# Design review: a minibinder for a Clostridiaceae branched-chain amino acid aminotransferase

The target was a branched-chain amino acid aminotransferase from Clostridiaceae, possibly a single domain of it.

Target sequence: MVEAILKFFMHNGNIYEINDFEKIYHELNPAIYEVIRLIDGKPLFLEEHFERLKNSAKLLNKELNISMETLRQQILKLANLNQVKDINIKIVINEFDNPNIYLYFIKSEYPNIDMYKNGVKTIIYRAVRENPNAKVIYKNLREDINRKLKETGCYEALLVNEKDEVTEGSRSNLFFIKKNKVYTAPAKDVLLGITRQKIIKICRLNDIEIIEKPIKIENLQNFDAAFITGTSPKVLPISKIDDIIYDVNNVLIRKIMELYNEEIKNYLGTVH

The site combined helices, strands and loops, with hydrophobic patches bordered by charged residues. The starting binder had 70 residues in three helices.

Starting sequence: DEERRREIAEGVAEVIQLGNKVQQTGDPIDEIVLLALILNLLSQLENDETEEGKENKRILRFIRFQVFPF

Folding the sequences together gives this model.
């Protein structure tokens, strides 16, 4: 099954029709990825995404063979050919010495206005290995999370480690607010989302205290508000975690949402 | 200790296999399961300073980053 959508994708700068994707796409390991949101035809925060892509290559003791500006022009060309302005693009790189660089659009879902106004529901999810048979454990976990998501209609699952710390969502970083302070899991315990990095910087520049420390599940009811961040959701308030209800109209969340939207607007206004 | 090492190795192998499946399918349920398993294993390995423990943590962090950049 091919995740690439629309009419065209790109391989090493060359345009191909999606019907040829399985023929041309070589799924070789190791590979590195980035997913970038296009807004008004422009790749949002390309500089940070490119830096993260470079760091991914360094984890494999490799260097990228494409410049950021070349990547930008390829993204713009592909978006124009597919006649899209607001969608996520996926970048896949493998075979670093003789690289394969793939660019293709993927199915993208963004929160609607009501979700930003009313916040989203979330559940706590804990994966515990109680059975040494790995295949049995996987099937049970899949059935469990699928049942919980169907029963609750939740937007995101928040993950808890063995130390009973809630760290991040499955596709998002997680933040809490108590009084005038913002809390998030330490950098070592989470994926370093681009939006997370922007929010931390925004807080520091606006004299909003931000504390990076472990967050125990037993203390969740002690916070006034919560939100998640990511490329697709931007800054999205949480209305509840399991049965714990949060203030989606918290003044600090709404301020952070406005500041992040201003950051986006300023970025798009300076990139042509 | 040897049994613990075997259980961790089996868990890492499971993560690798599921990571490949998620990359192929993009199944959101499998994605949640994968991340939860990674988080569980990383927590178990937090204080493991052996070379095997360090390598397992590197593999798990790489898979988490590669499958779910956000």
């Amino acid at each position: 099954m091919v995740e690439a959508i629309l009419k065209f994708f790109m391989h090493n700068g060359n345009i191909y029709e999606i019907n040829d994707f399985e023929k041309i796409y070589h799924e070789l390991n190791p590979a590195i990825y980035e997913v970038i949101r296009l807004i008004d035809g422009k790749p949002l925060f390309l500089e940070e995404h490119f830096e993260r892509l470079k760091n991914s290559a360094k984890l494999l003791n490799k260097e990228l063979n494409i410049s950021m500006e070349t990547l930008r022009q390829q993204i713009l060309k592909l978006a124009n050919l597919n006649q899209v302005k607001d969608i996520n693009i996926k970048i896949v790189i493998n075979e670093f010495d003789n690289p394969n660089i793939y660019l293709y659009f993927i199915k993208s879902e963004y929160p609607n206005i009501d979700m930003y106004k009313n916040g989203v529901k979330t559940i706590i999810y804990r994966a515990v290995r109680e059975n040494p048979n790995a295949k049995v454990i996987y099937k049970n976990l899949r059935e469990d999370i699928n049942r919980k998501l169907k029963e609750t209609g939740c937007y995101e699952a928040l993950l808890v480690n063995e130390k009973d710390e809630v760290t991040e969502g499955s596709r998002s970083n997680l933040f809490f607010i108590k009084k005038n302070k913002v809390y998030t899991a330490p950098a070592k315990d989470v994926l370093l989302g681009i939006t997370r990095q922007k929010i931390i910087k925004i807080c520091r520049l606006n004299d909003i205290e931000i504390i990076e420390k472990p967050i125990k599940i037993e203390n969740l009811q002690n916070f006034d508000a919560a939100f998640i961040t990511g490329t697709s959701p931007k800054v999205l308030p949480i209305s509840k975690i399991d049965d714990i209800i949060y203030d989606v109209n918290n003044v600090l969340i709404r301020k952070i949402m406005e500041l992040y939207n201003e950051e986006i607007k300023n970025y798009l206004g300076t990139v042509h | 200790d040897e049994e613990r090492r075997r259980e961790i190795a089996e868990g890492v192998a499971e993560v690798i296999q599921l990571g490949n499946k998620v990359q192929q399918t993009g199944d959101p349920i499998d994605e949640i399961v994968l991340l939860a398993l990674i988080l569980n294993l990383l927590s178990q390995l937090e204080n493991d300073e052996t070379e095997e423990g360090k390598e397992n943590k590197r593999i798990l962090r790489f898979i988490r980053f590669q499958v779910f950049p956000f």

All structures here were predicted, and all binding outcomes computed rather than measured.

## E10K, L35A and E46Y

Binder Glu10 had no steady contact, Leu35 lay against target Leu159 and Ser170, and Glu46 formed a salt bridge with target Lys163. Under these changes, predicted binding was worse. No reliable pose emerged to single out a cause, and the starting design stayed.

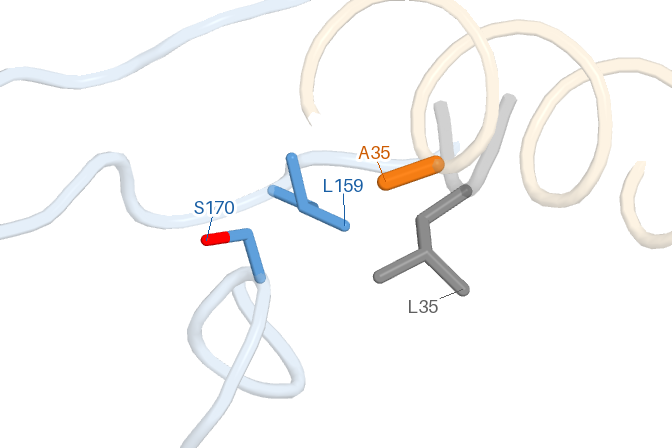
L35A overlaid on the earlier pose near target Leu159 and Ser170, with the old side chain gray, the new one orange and target residues blue. In every panel, a dashed line is a polar contact in that particular model; the text follows the consensus of the predictions, so the two can differ.

## I29V and F70Y

Binder Ile29 touched target Arg142, Ile145 and Asn146, while Phe70 nestled against target Arg171, Ser172, Asn173 and Leu191. Built from the starting design, this variant was the weaker predicted binder. Its placement was too uncertain to show why, and it was dropped.

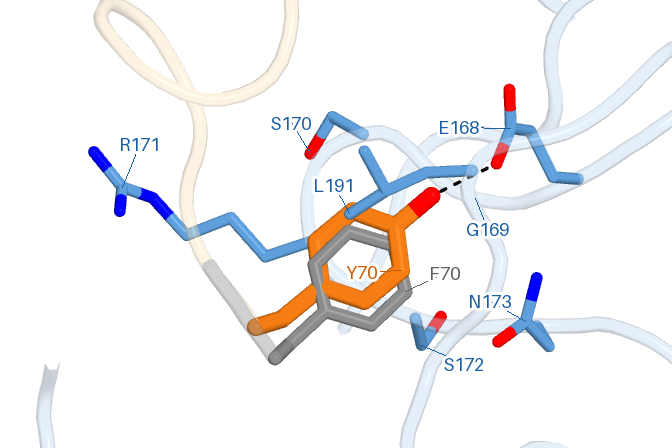
F70Y beside target Glu168, Arg171, Ser172 and Leu191.

## I32V, L35A and F70Y

Binder Ile32 contacted target Ile145, Ala157 and Ser170; Leu35 and Phe70 sat as described above. With these changes, the binder was expected to outbind the starting design, and it became the best design so far.

Val32 gave up target Ala157, and Ala35 gave up target Leu159. Tyr70 kept the ring's packing and added hydrogen bonds to target Glu168 and the Ser172 backbone. Smaller side chains may have let helix 2 settle while the hydroxyl secured the tail. Both L35A and F70Y had appeared in weaker variants, so context evidently mattered.

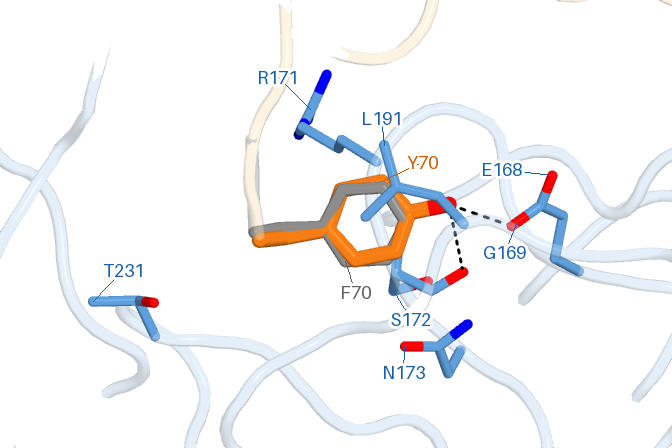
F70Y among target Glu168, Ser172, Asn173 and Leu191.

## V33H and F65K

Binder Val33 sat among target Tyr138, Leu141, Arg142 and Ile145, and Phe65 rested on target Arg52, Ser56 and Leu191. Under this pair, modelled binding was far worse, with no dependable pose, and both were discarded. Each put a polar group near hydrophobic surface and an arginine, so either could have been responsible.

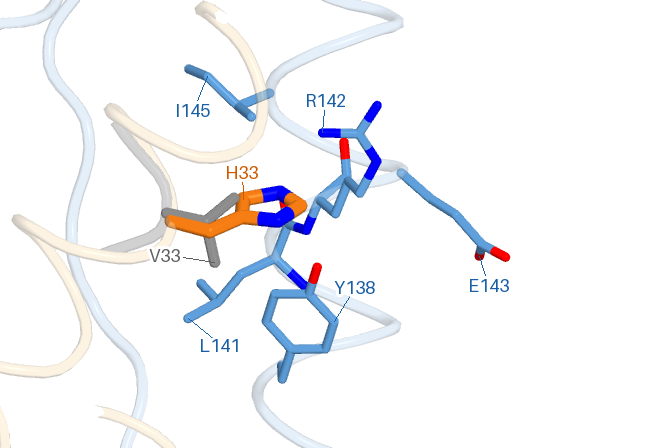
V33H overlaid on the earlier pose near target Tyr138, Leu141, Arg142 and Ile145.

## I29V

Binder Ile29, early in helix 2, still touched target Arg142, Ile145 and Asn146. Built from the best design so far, the variant was predicted to be neither stronger nor weaker. Valine lost the Ile145 contact, which apparently contributed little. Isoleucine stayed.

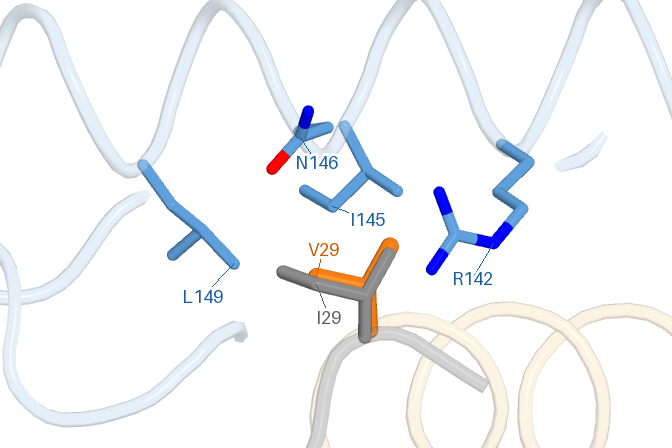
I29V near target Arg142, Ile145 and Asn146.

## A35L and Y70F

These changes restored two starting residues. Binder Ala35 had touched target Ser170, and Tyr70 had hydrogen-bonded to target Glu168 and Ser172. With both reverted, the binder was expected to fall far short of the best design so far, and no clear pose emerged. I32V alone therefore did not explain the earlier gain. Ala35 and Tyr70 stayed, their separate contributions unresolved.

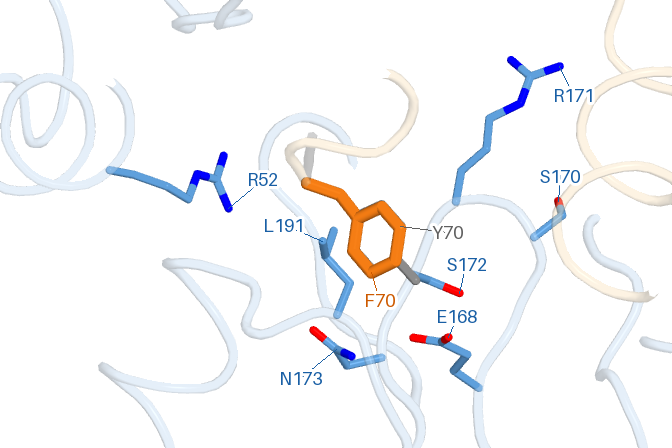
Y70F beside target Glu168, Ser172 and Leu191.

## P69N

Binder Pro69, in the C-terminal tail, lay against target Tyr33 and Glu34. Under P69N, predicted binding was better, and the change was carried forward. Asparagine packed against target Tyr33 and Val35. Removing proline's ring may have let the tail fit this strand more comfortably, though contacts also shifted along helix 2.

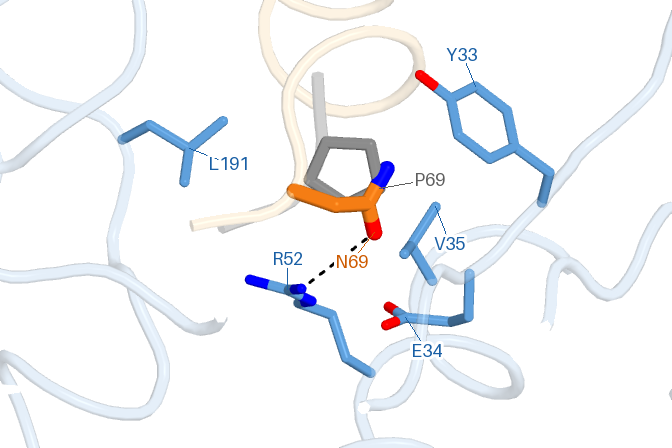
P69N beside target Tyr33, Glu34 and Val35.

## I29V and N69Q

Binder Ile29 now touched target Arg142 and Asn146, and Asn69 touched target Tyr33 and Val35. Built from the best design so far, this variant was the weaker predicted binder and was set aside.

Val29 kept the same partners, while Gln69 added hydrogen bonds to target Arg52 and the Tyr33 backbone. Since I29V had been neutral alone, the longer glutamine was the likelier cause, although its contacts did not explain the loss.

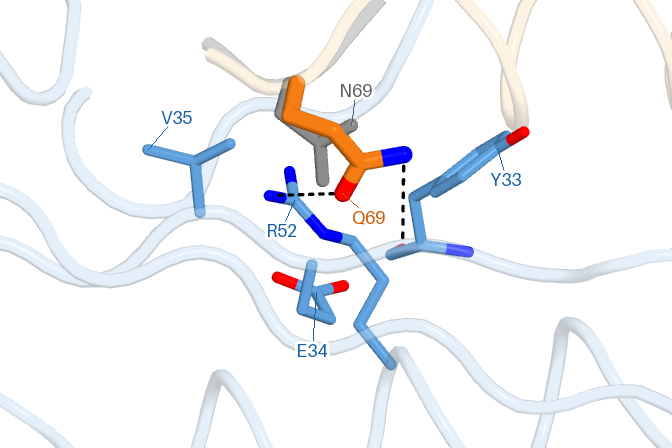
N69Q near target Tyr33, Val35 and Arg52.

## L39Q and F65L

Binder Leu39 contacted target Ala127, Leu159 and Asn161, while Phe65 contacted target Arg52, Ser56 and Leu59. With both changes, the binder was expected to outbind the best design so far by a wide margin, and it took that place.

Gln39 lay against target Leu159 and Thr167, and Leu65 exchanged target Leu59 for Leu191. Binder Glu46 also gained a salt bridge to target Lys188, while approaching the like-charged Asp189. Glutamine plausibly suited a partly polar edge, and leucine may have fitted better than a rigid ring, but neither was tested alone.

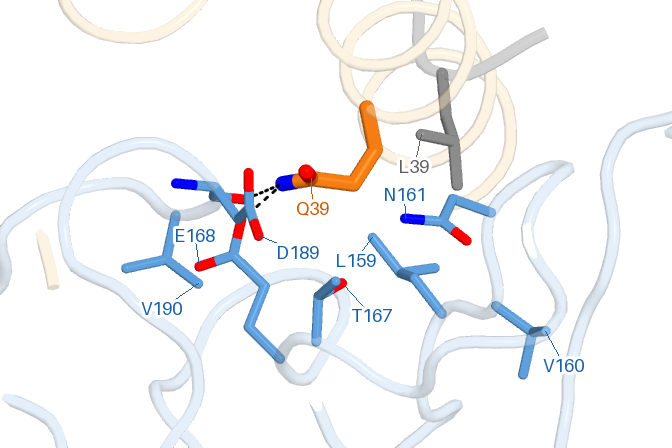
L39Q near target Leu159, Asn161 and Thr167.

## A35E

Binder Ala35, in helix 2, touched only target Ser170. Under A35E, computed binding was far worse, with no trustworthy pose, so alanine stayed. The carboxylate would probably have been partly buried near target Leu159 and repelled by target Glu168, costs that neither alanine nor leucine carried.

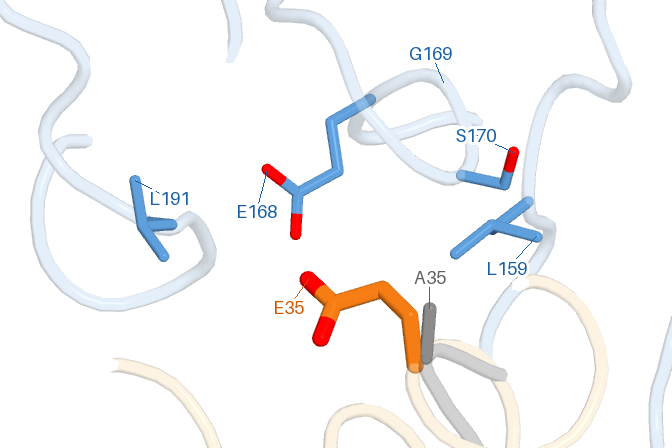
A35E near target Leu159, Glu168 and Ser170.

## P28Q and A36L

Binder Pro28 made a backbone hydrogen bond to target Arg171, and Ala36 rested on target Tyr125. Built from the best design so far, the variant was predicted to be weaker and was not kept.

Gln28 only grazed target Arg171. Leu36 reached further, to target Arg126, Leu141 and Leu159, but binder Val32 lost target Tyr125 and binder Asn40 lost its bond to target Ala127. Added bulk may have displaced helix 2, or losing proline may have loosened its start.

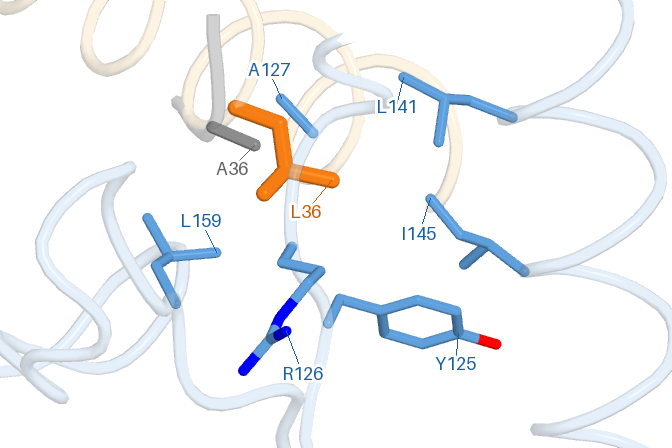
A36L among target Tyr125, Arg126, Leu141 and Leu159.

## N40S

Binder Asn40 hydrogen-bonded to the backbone of target Ala127. With N40S, the binder was expected to track the best design so far closely. Serine bonded to target Glu162 instead, apparently an even trade, and asparagine was retained.

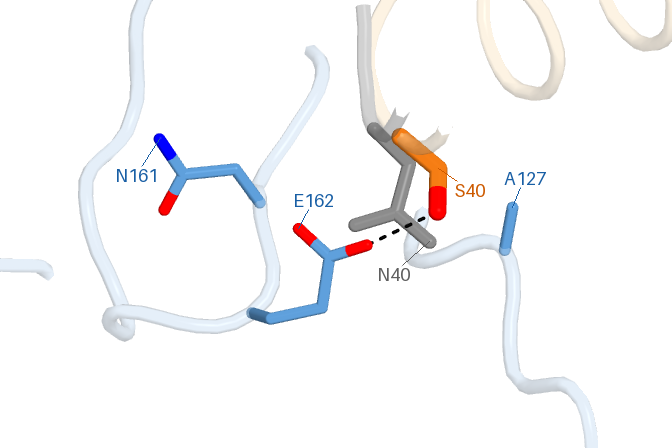
N40S near target Ala127 and Glu162.

## V32D and Q39Y

Binder Val32 packed against target Tyr125, Ile145 and Ser170, and Gln39 against target Leu159 and Thr167. Under these changes, predicted binding was far worse, no settled pose appeared, and both were dropped. Burying aspartate in a largely hydrophobic patch was a likely cost, though tyrosine could also have crowded its neighbors.

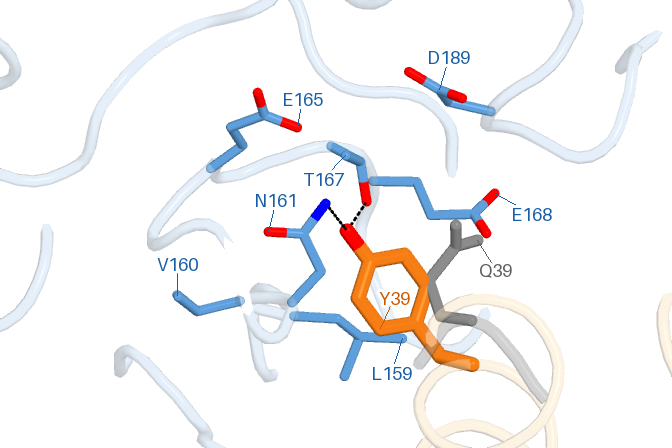
Q39Y near target Leu159, Thr167 and Glu168.

## L18D and L37M

Binder Leu18, in helix 1, leaned on target Tyr138, and Leu37 touched target Ala127. Built from the best design so far, this variant was the weaker modelled binder and was discarded.

Both new residues touched target Tyr138, but binder Lys21 lost its hydrogen bond to it, and binder Asp30 no longer packed against it. Either the new charge or the shifted methionine could have disturbed this cluster.

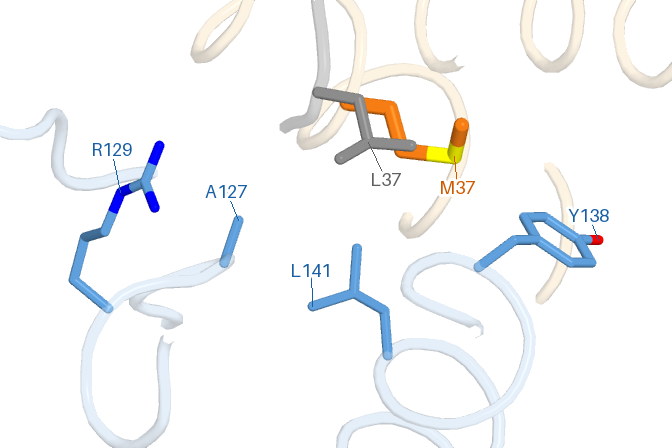
L37M near target Ala127, Tyr138 and Leu141.

## I29V

In the best design so far, binder Ile29 contacted target Arg142 and Asn146. With I29V, the binder was expected to perform about the same. Valine kept both contacts, again suggesting that the extra carbon mattered little, and the change was not adopted.

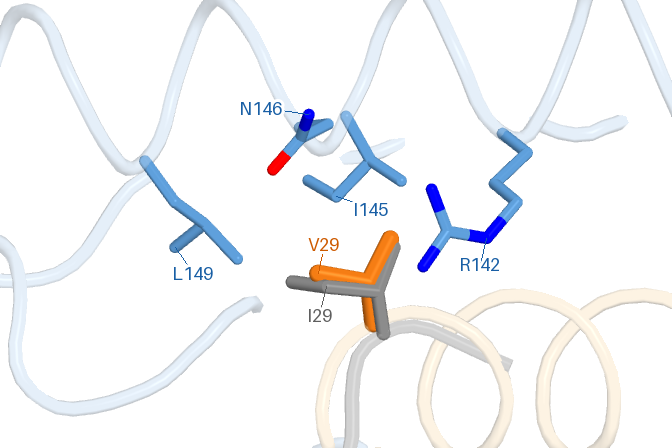
I29V beside target Arg142 and Asn146.

## The resulting design

The best design overall came from the L39Q and F65L variant, and also carried I32V, L35A, P69N and F70Y. It was predicted to bind far better than the start, with a confidently modelled interface.

Final sequence: DEERRREIAEGVAEVIQLGNKVQQTGDPIDEVVLAALIQNLLSQLENDETEEGKENKRILRFIRLQVFNY

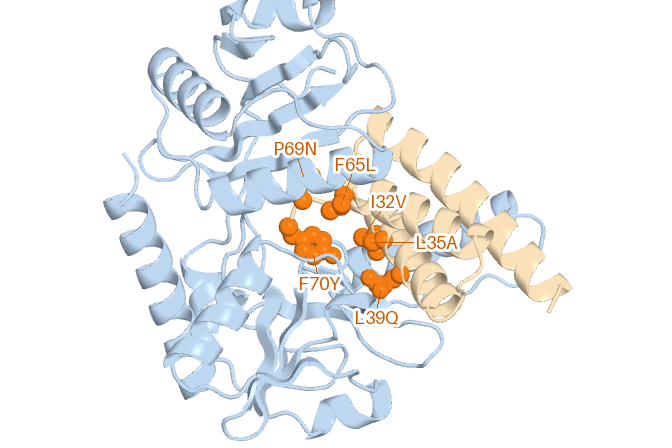
The final complex, with the target pale blue, the binder pale orange and side chains that differ from the start as orange spheres.

## What the predictions favored

The modelled interface rested on helix 2, the end of helix 3 and the tail. Along helix 2, the predictions favored compact nonpolar residues: valine at binder positions 32 and 33 against target Ile145 and Leu141, and alanine at 35 and 36 against target Ser170 and Tyr125. Binder Leu18, Lys21 and Asp30 surrounded target Tyr138, while binder Asp27, Asp30 and Glu31 paired with target Arg142 and Arg171.

At the C-terminal end, the predictions favored asparagine at binder position 69 beside the target's Tyr33 strand, and tyrosine at 70 bonding to target Glu168. Tyr70, like the binder's Gln39 and Leu65, was supported only in combination. Binder position 29 tolerated isoleucine or valine, and 40 asparagine or serine.

The clearest thing to avoid was glutamate at binder position 35. Paired changes also cautioned against charge at 18, 32 or 65, histidine at 33, and added bulk at 36, 39 or 69, even where it brought new contacts.